Designing a minibinder against a bacterial protein-tyrosine-phosphatase

The target is a bacterial protein-tyrosine-phosphatase, a type of enzyme that removes phosphate from tyrosine side chains.

Target sequence, possibly one domain of the protein: MCFRYLYKFKRLISFQGDMEAIKVLFICMGNICRSPTAHGVFREMVKAKGFQHSIHVDSAGTHAYHIGKSPDPRSVQAAHERGIDLHDLKARQLDDYDFEEFDYLLVADKDNYYLTLESCPKEHRHKIKFILDFATRTSLKEVPDPYYGQGNGFERVLDLIEDACEGLMLELEEKLTR

Starting minibinder, 76 residues: MLLRDQFDVDNFANSPEQINRLRRHFHHFRWAYLDEGGSEEDFYDAFIRHMSRLTGHSEDTIKYFYSVFKKEFPNV

In silico complex, binder last:
């Protein structure tokens, strides 16, 4: 069995116990900064509210630059200072399995959006939304690249992601309690 | 995988969006390249070939994009 088939098989097994779960995928370019930050934040929020068996969280990148690598140490450090652990996360590339499997395909920026849309079958395109569509305390539409932020770019990304994740959690709670 | 339409030869120099897009590819590629033991001496040629393969643009076109990008961001 080649590595790709084994990897795909392991992902399928990890989702089997939660077949009725709402599945959320965070997407950015490299899956080392913005999307693993969102992954960690939302995973912790889901756990804290007791929905870990009803909501599955994952993340992926539109590109293959960092497959198998840990998140950017600056993202890890910023999340750690808020009690959020990213150290177990490994970068992967978005694939065709994701479009069918996930209910929410949440992109960080416009480039992520168009690349995801281009690859996504028409019947699944309605799942693609921006992470910040769920934010309530900002008018920003895109999560900024923290590399070029004003000294605290990683903290700014965390603030935006927490706002968005709070809004997302409210929407999913409503769906799960209908 | 072909990202050709994200880089338009005729408008690249006048598009901060496209220049920043190349800057993001540069950063991601450079980090991965050096992390895997790539040499600084070979970096430029490796990056040009990578972007040519990724986008479908010729290496000469990528070299043009790179020169514009480095003019805008000489310290990256």
């Amino acid at each position: 069995m080649c590595f790709r088939y084994l990897y795909k098989f392991k992902r399928l097994i990890s989702f089997q116990g939660d077949m009725e779960a709402i599945k959320v995928l965070f997407i950015c370019m490299g899956n080392i900064c913005r999307s693993p930050t969102a992954h960690g934040v939302f995973r912790e929020m889901v756990k804290a509210k007791g929905f870990q068996h009803s909501i599955h969280v994952d993340s992926a990148g539109t590109h293959a630059y960092h497959i198998g690598k840990s998140p950017d140490p600056r993202s890890v450090q910023a999340a750690h200072e808020r009690g959020i652990d990213l150290h177990d996360l490994k970068a992967r590339q978005l694939d065709d399995y994701d479009f069918e499997e996930f209910d929410y395909l949440l992109v960080a920026d416009k480039d992520n959006y168009y690349l995801t849309l281009e690859s996504c079958p028409k019947e699944h395109r309605h799942k693609i939304k921006f992470i910040l569509d769920f934010a309530t305390r900002t008018s920003l539409k895109e999560v900024p690249d923290p590399y070029y932020g004003q000294g605290n770019g990683f903290e700014r990304v965390l603030d935006l992601i927490e706002d968005a994740c709070e809004g997302l959690m409210l929407e999913l709670e409503e769906k799960l309690t209908r | 995988m072909l990202l050709r339409d994200q880089f338009d030869v005729d408008n690249f120099a006048n598009s901060p969006e496209q220049i920043n897009r190349l800057r993001r590819h540069f950063h991601h590629f450079r980090w991965a390249y050096l992390d895997e033991g790539g040499s600084e001496e070979d970096f430029y040629d490796a990056f040009i070939r990578h972007m040519s393969r990724l986008t479908g643009h010729s290496e000469d076109t990528i070299k043009y994009f790179y020169s514009v990008f480095k003019k805008e961001f000489p310290n990256v």

The binder's first helix lies across target Met29, His63, Tyr65 and His66, a patch bordered by the charged Lys69 and Asp111, while its N-terminal loop reaches target Leu115. All structures and mutation effects here come from computational prediction, not measurement.

1. Problem: Binder Trp31, in the first helix, rests against target Ile32 and His66. What does Trp31Gln do? Solution: The design scores far below the start, and no reliable complex is predicted. Glutamine probably cannot replace the broad surface of the indole ring.

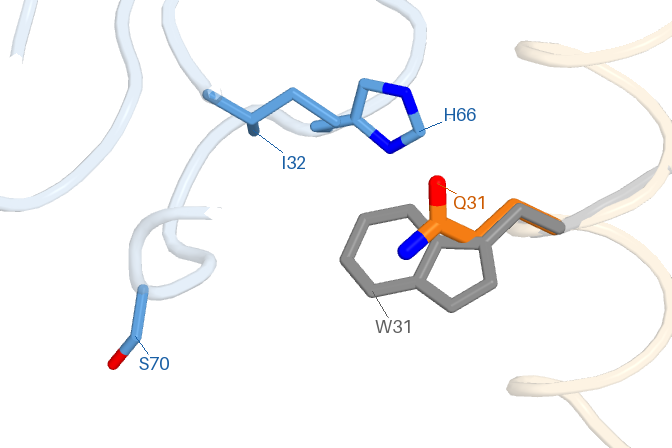
Trp31Gln beside target Ile32, His66 and Ser70, with the old side chain gray, the new one orange and target residues blue. Throughout, dashed lines are the polar contacts of just the one model drawn; the text goes by what most predictions agree on, which may be fewer bonds.

2. Problem: Binder His28 sits among target Met29, Ile32, Tyr65 and His66, hydrogen-bonding to the last. How does His28Val fare? Solution: Predicted binding is greatly reduced, and the binder's placement becomes uncertain. Valine cannot make that hydrogen bond and is likely too short to fill the space.

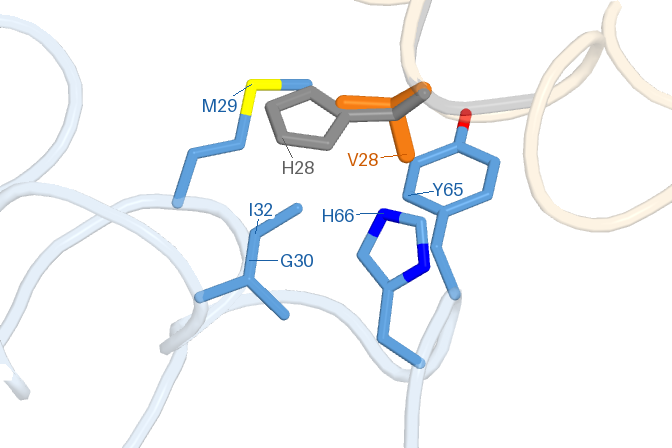
His28Val among target Met29, Gly30, Ile32, Tyr65 and His66.

3. Problem: In the binder's loop, Leu3 touches target Leu115. What follows from Leu3Tyr? Solution: Predicted binding is essentially unchanged, so leucine stays. The tyrosine adds contact with target His63, and binder Leu2 meets target Glu118, but binder His25 loses its packing against target Tyr65. These shifts may cancel.

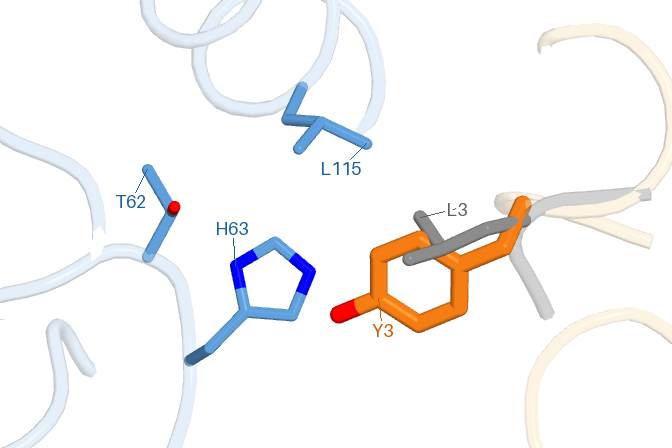
Leu3Tyr near target Thr62, His63 and Leu115.

4. Problem: Binder Asp35 forms a salt bridge with target Lys69. What is the effect of Asp35Glu? Solution: The design underperforms the start in silico. Glutamate only grazes the lysine, suggesting that its extra length puts the same charge in a less useful place.

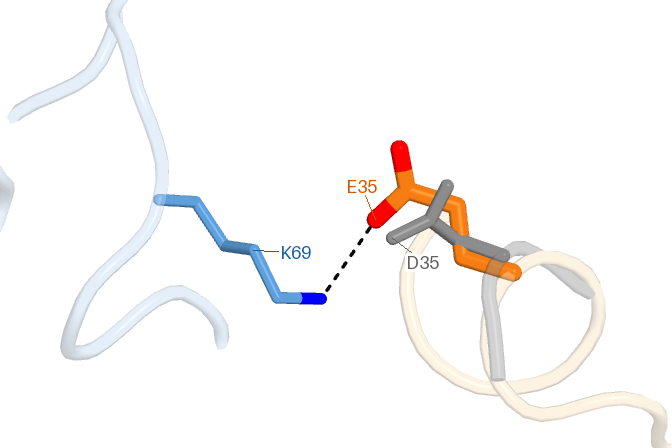
Asp35Glu beside target Lys69.

5. Problem: Neighboring binder Glu36 makes only marginal contact with target Lys69. How does Glu36Leu compare? Solution: It gives a poorer predicted binder. Leucine finds no lasting partner, and binder His28 loses its packing against target His66. An acid near the lysine may help even without close contact.

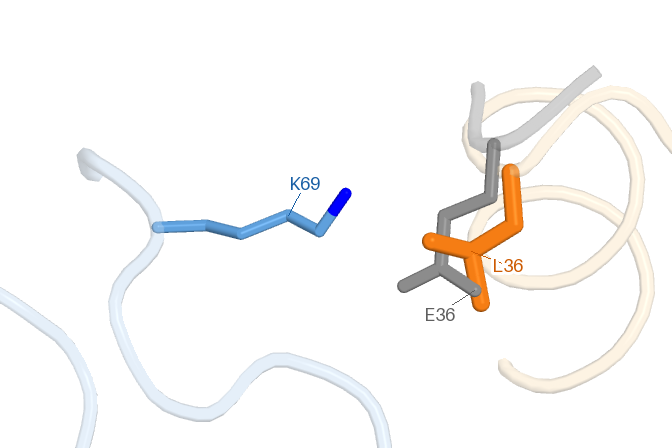
Glu36Leu with target Lys69.

6. Problem: Trp31Phe sets a different aromatic group where the binder's tryptophan meets target Ile32 and His66. What happens? Solution: The mutation is predicted to be very harmful, leaving no dependable binding mode. Since glutamine also falls short, the size and shape of the indole seem to matter beyond aromaticity.

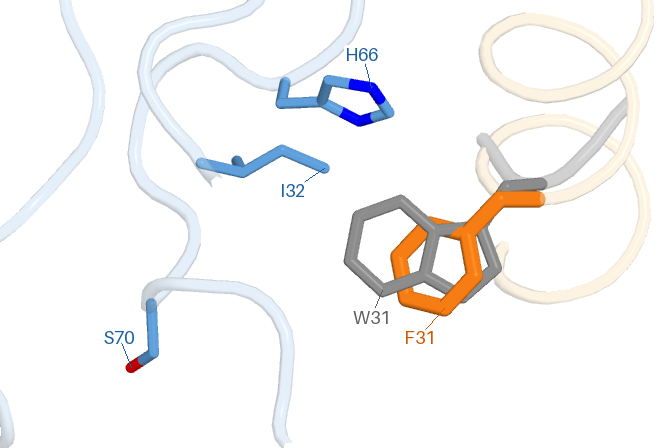
Trp31Phe beside target Ile32, His66 and Ser70.

7. Problem: Binder Glu17 lies near the like-charged target Asp111, and binder Glu36 brushes target Lys69. What does Glu17Lys/Glu36Tyr do? Solution: This design scores far below the start and cannot be placed with confidence. Removing two acids may weaken attraction to target lysines, but the two effects cannot be separated.

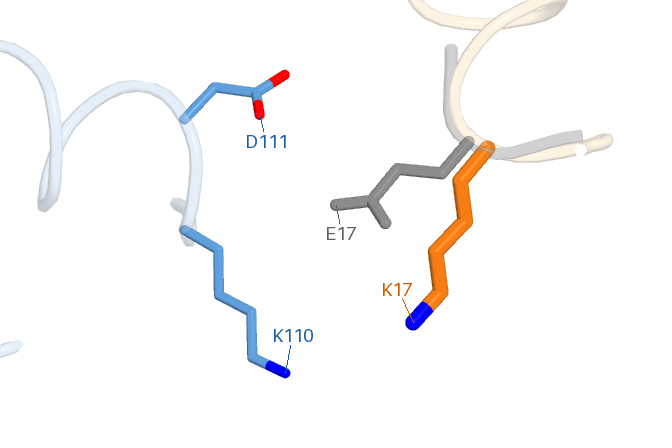
Glu17Lys near target Lys110 and Asp111.

8. Problem: Binder Leu3 contacts target Leu115, while binder Ala32 just reaches target Tyr65, His66 and Lys69. How does Leu3Phe/Ala32Leu fare? Solution: Predicted binding is sharply reduced, with no trustworthy arrangement of the chains. Because position 3 tolerates tyrosine, crowding at position 32 is a plausible cause, though it is not tested alone.

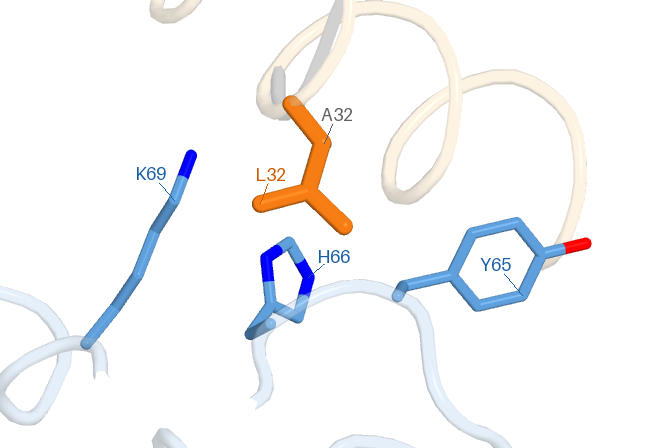
Ala32Leu beside target Tyr65, His66 and Lys69.

9. Problem: Arg4, in the binder's loop, has no consistent contact with the target. What comes of Arg4Tyr? Solution: The design far outperforms the start in silico and becomes the running best. Tyr4 lies against target Asp111, Tyr114 and Leu115 and hydrogen-bonds to Asp111. Binder residues 3 and 4 make backbone hydrogen bonds to target Glu118, and binder Leu2 settles against target Leu115 and Glu118. A ring with a polar tip appears to anchor the loop on this mixed surface, outweighing the salt bridge lost between binder Arg21 and target Asp111.

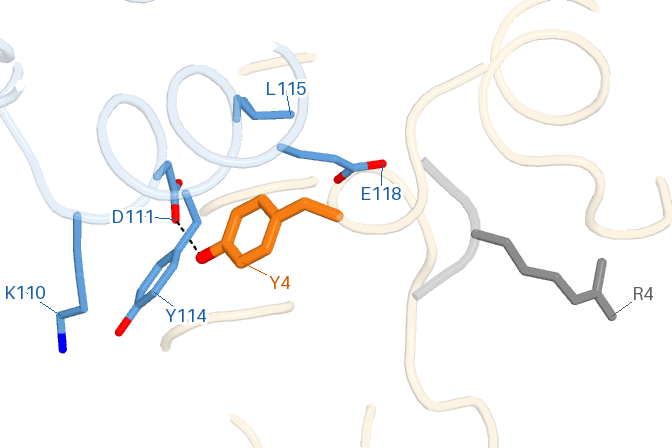
Arg4Tyr among target Lys110, Asp111, Tyr114, Leu115 and Glu118.

10. Problem: Binder Leu2 now touches target Leu115 and Glu118, while binder His28 contacts target Met29 and Tyr65 and hydrogen-bonds to His66. What does Leu2Arg/His28Asp do? Solution: It scores far below the running best, and the modelled complex is unreliable. Charge at the enclosed position 28 may be costly, although Leu2Arg could also contribute.

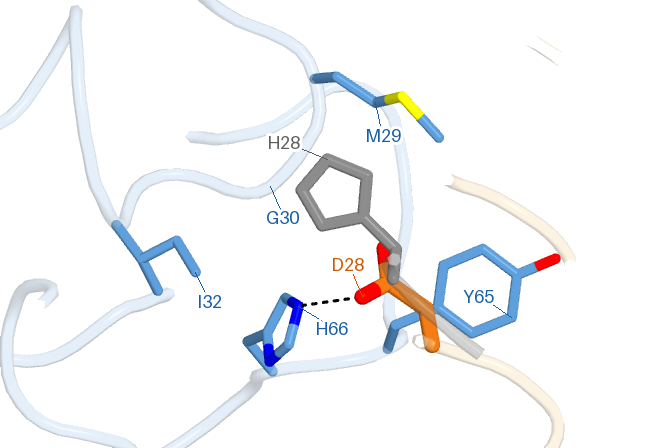
His28Asp among target Met29, Gly30, Ile32, Tyr65 and His66.

11. Problem: Leu2Tyr replaces that same binder leucine beside target Leu115 and Glu118. What is the result? Solution: Predicted binding is improved, and Tyr2 joins Tyr4 in the running best. It keeps both contacts, reaches target Thr62 and His63, and hydrogen-bonds to the Thr62 backbone. The longer side chain probably ties the loop to a second stretch of the target.

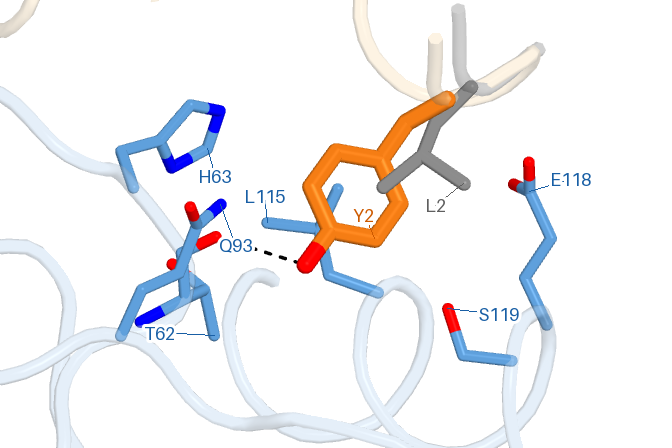
Leu2Tyr among target Thr62, His63, Gln93, Leu115, Glu118 and Ser119.

12. Problem: Binder Arg24 touches target Met29 and forms a salt bridge with Asp111, and binder Phe29 leans on target Tyr65. How does Arg24Asn/Phe29Tyr compare? Solution: It is a much poorer predicted binder than the running best. Both packing contacts persist, Asn24 hydrogen-bonds to target Tyr148, and binder Arg21 takes over the bridge to Asp111. These contacts do not explain the drop.

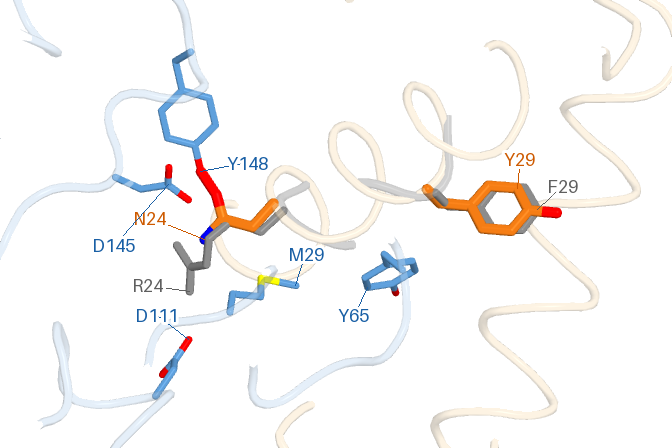
Arg24Asn/Phe29Tyr with target Met29, Tyr65, Asp111, Asp145 and Tyr148.

13. Problem: Binder Leu3 makes a backbone hydrogen bond to target Glu118, and binder Glu36 now forms a salt bridge with target Lys69. What follows from Leu3Arg/Glu36Lys? Solution: The pair is predicted to be very harmful. The backbone bond survives and binder Glu17 gains packing against target Lys110, but Lys36 has no stable partner and binder Tyr2 loses target His63. Reversing the charge beside Lys69 is a likely cost, though neither mutation is isolated.

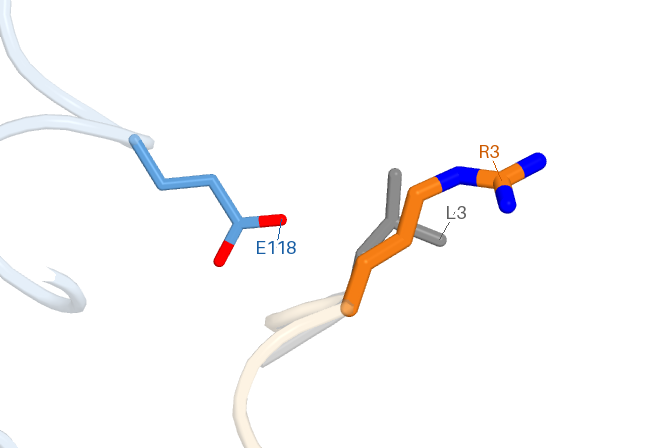
Leu3Arg beside target Glu118.

14. Problem: What does Phe29Tyr do by itself, where the binder's phenylalanine meets target Tyr65? Solution: The design scores far below the running best. The ring still meets Tyr65 and binder Trp31 gains target Ile32, but binder Glu36 loses its bridge to target Lys69. The added hydroxyl may nudge the helix, and this mutation could account for the result of design 12.

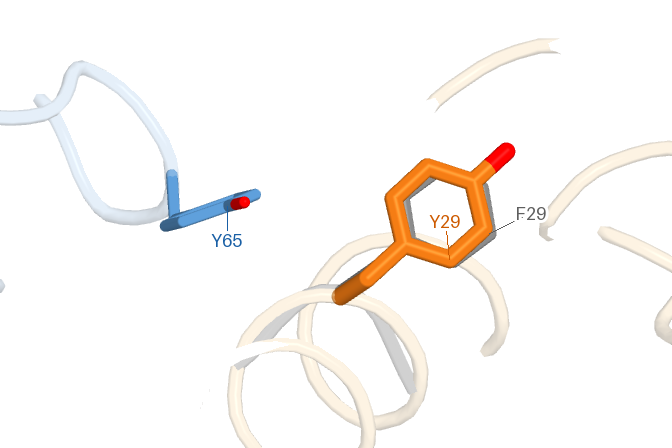
Phe29Tyr beside target Tyr65.

15. Problem: Binder Glu17 now pairs with target Lys110, while binder Arg24 pairs with target Asp111 and touches Met29. How does Glu17Asp/Arg24Asn fare? Solution: It is a better predicted binder and becomes the running best. Asp17 keeps its salt bridge, and Asn24 stays against Met29 without bridging to Asp111. Shorter side chains may hold these contacts with less loss of flexibility, but neither mutation can take the credit alone.

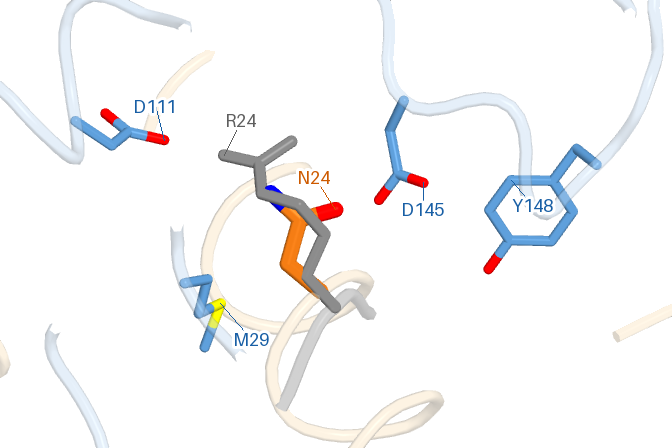
Arg24Asn among target Met29, Asp111, Asp145 and Tyr148.

16. Problem: Binder His25 nestles against target Met29, His63 and Tyr65, hydrogen-bonding to the tyrosine. What does His25Tyr do? Solution: The design underperforms the running best in silico. Tyr25 keeps Met29 and His63 but loses both interactions with Tyr65, while binder Trp31 gains target Ile32. Histidine's compact ring probably positions the hydrogen bond better.

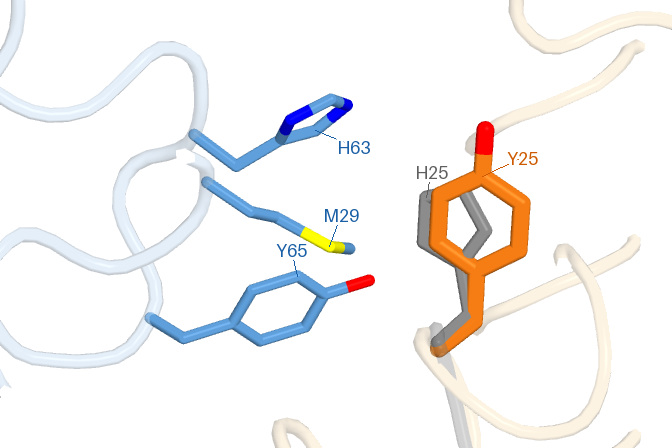
His25Tyr beside target Met29, His63 and Tyr65.

The overall best is design 15, which carries Leu2Tyr/Arg4Tyr/Glu17Asp/Arg24Asn and scores far above the start, with a confidently predicted interface.

Final sequence: MYLYDQFDVDNFANSPDQINRLRNHFHHFRWAYLDEGGSEEDFYDAFIRHMSRLTGHSEDTIKYFYSVFKKEFPNV

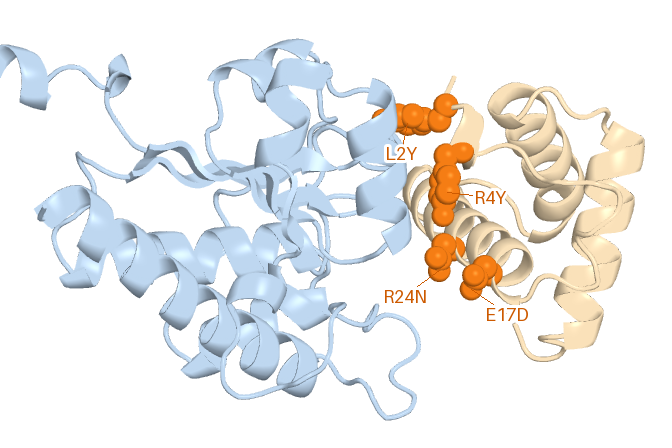
The final complex, with the target pale blue, the binder pale orange and side chains that differ from the start as orange spheres.

The predictions favor a binder with an anchored loop and a closely fitted helix. In the loop, they favor tyrosines that both pack and hydrogen-bond: Tyr4 at target Asp111, Tyr114 and Leu115, and Tyr2 at target Thr62 and His63. On the helix, they favor keeping His25 and His28 as hydrogen-bonding rings for target Tyr65 and His66, Phe29 without a hydroxyl, and the large Trp31, which ends up against target His66, Asp72, Pro73 and Tyr147. At the edges, binder acids meet target lysines, Asp17 with Lys110 and Asp35 and Glu36 with Lys69, while neutral Asn24 serves when combined with Asp17. The predictions argue against swapping those four helix rings, lengthening Asp35 or removing the acid at position 36, and, less certainly, against bulk at position 32 or a positive charge at position 17.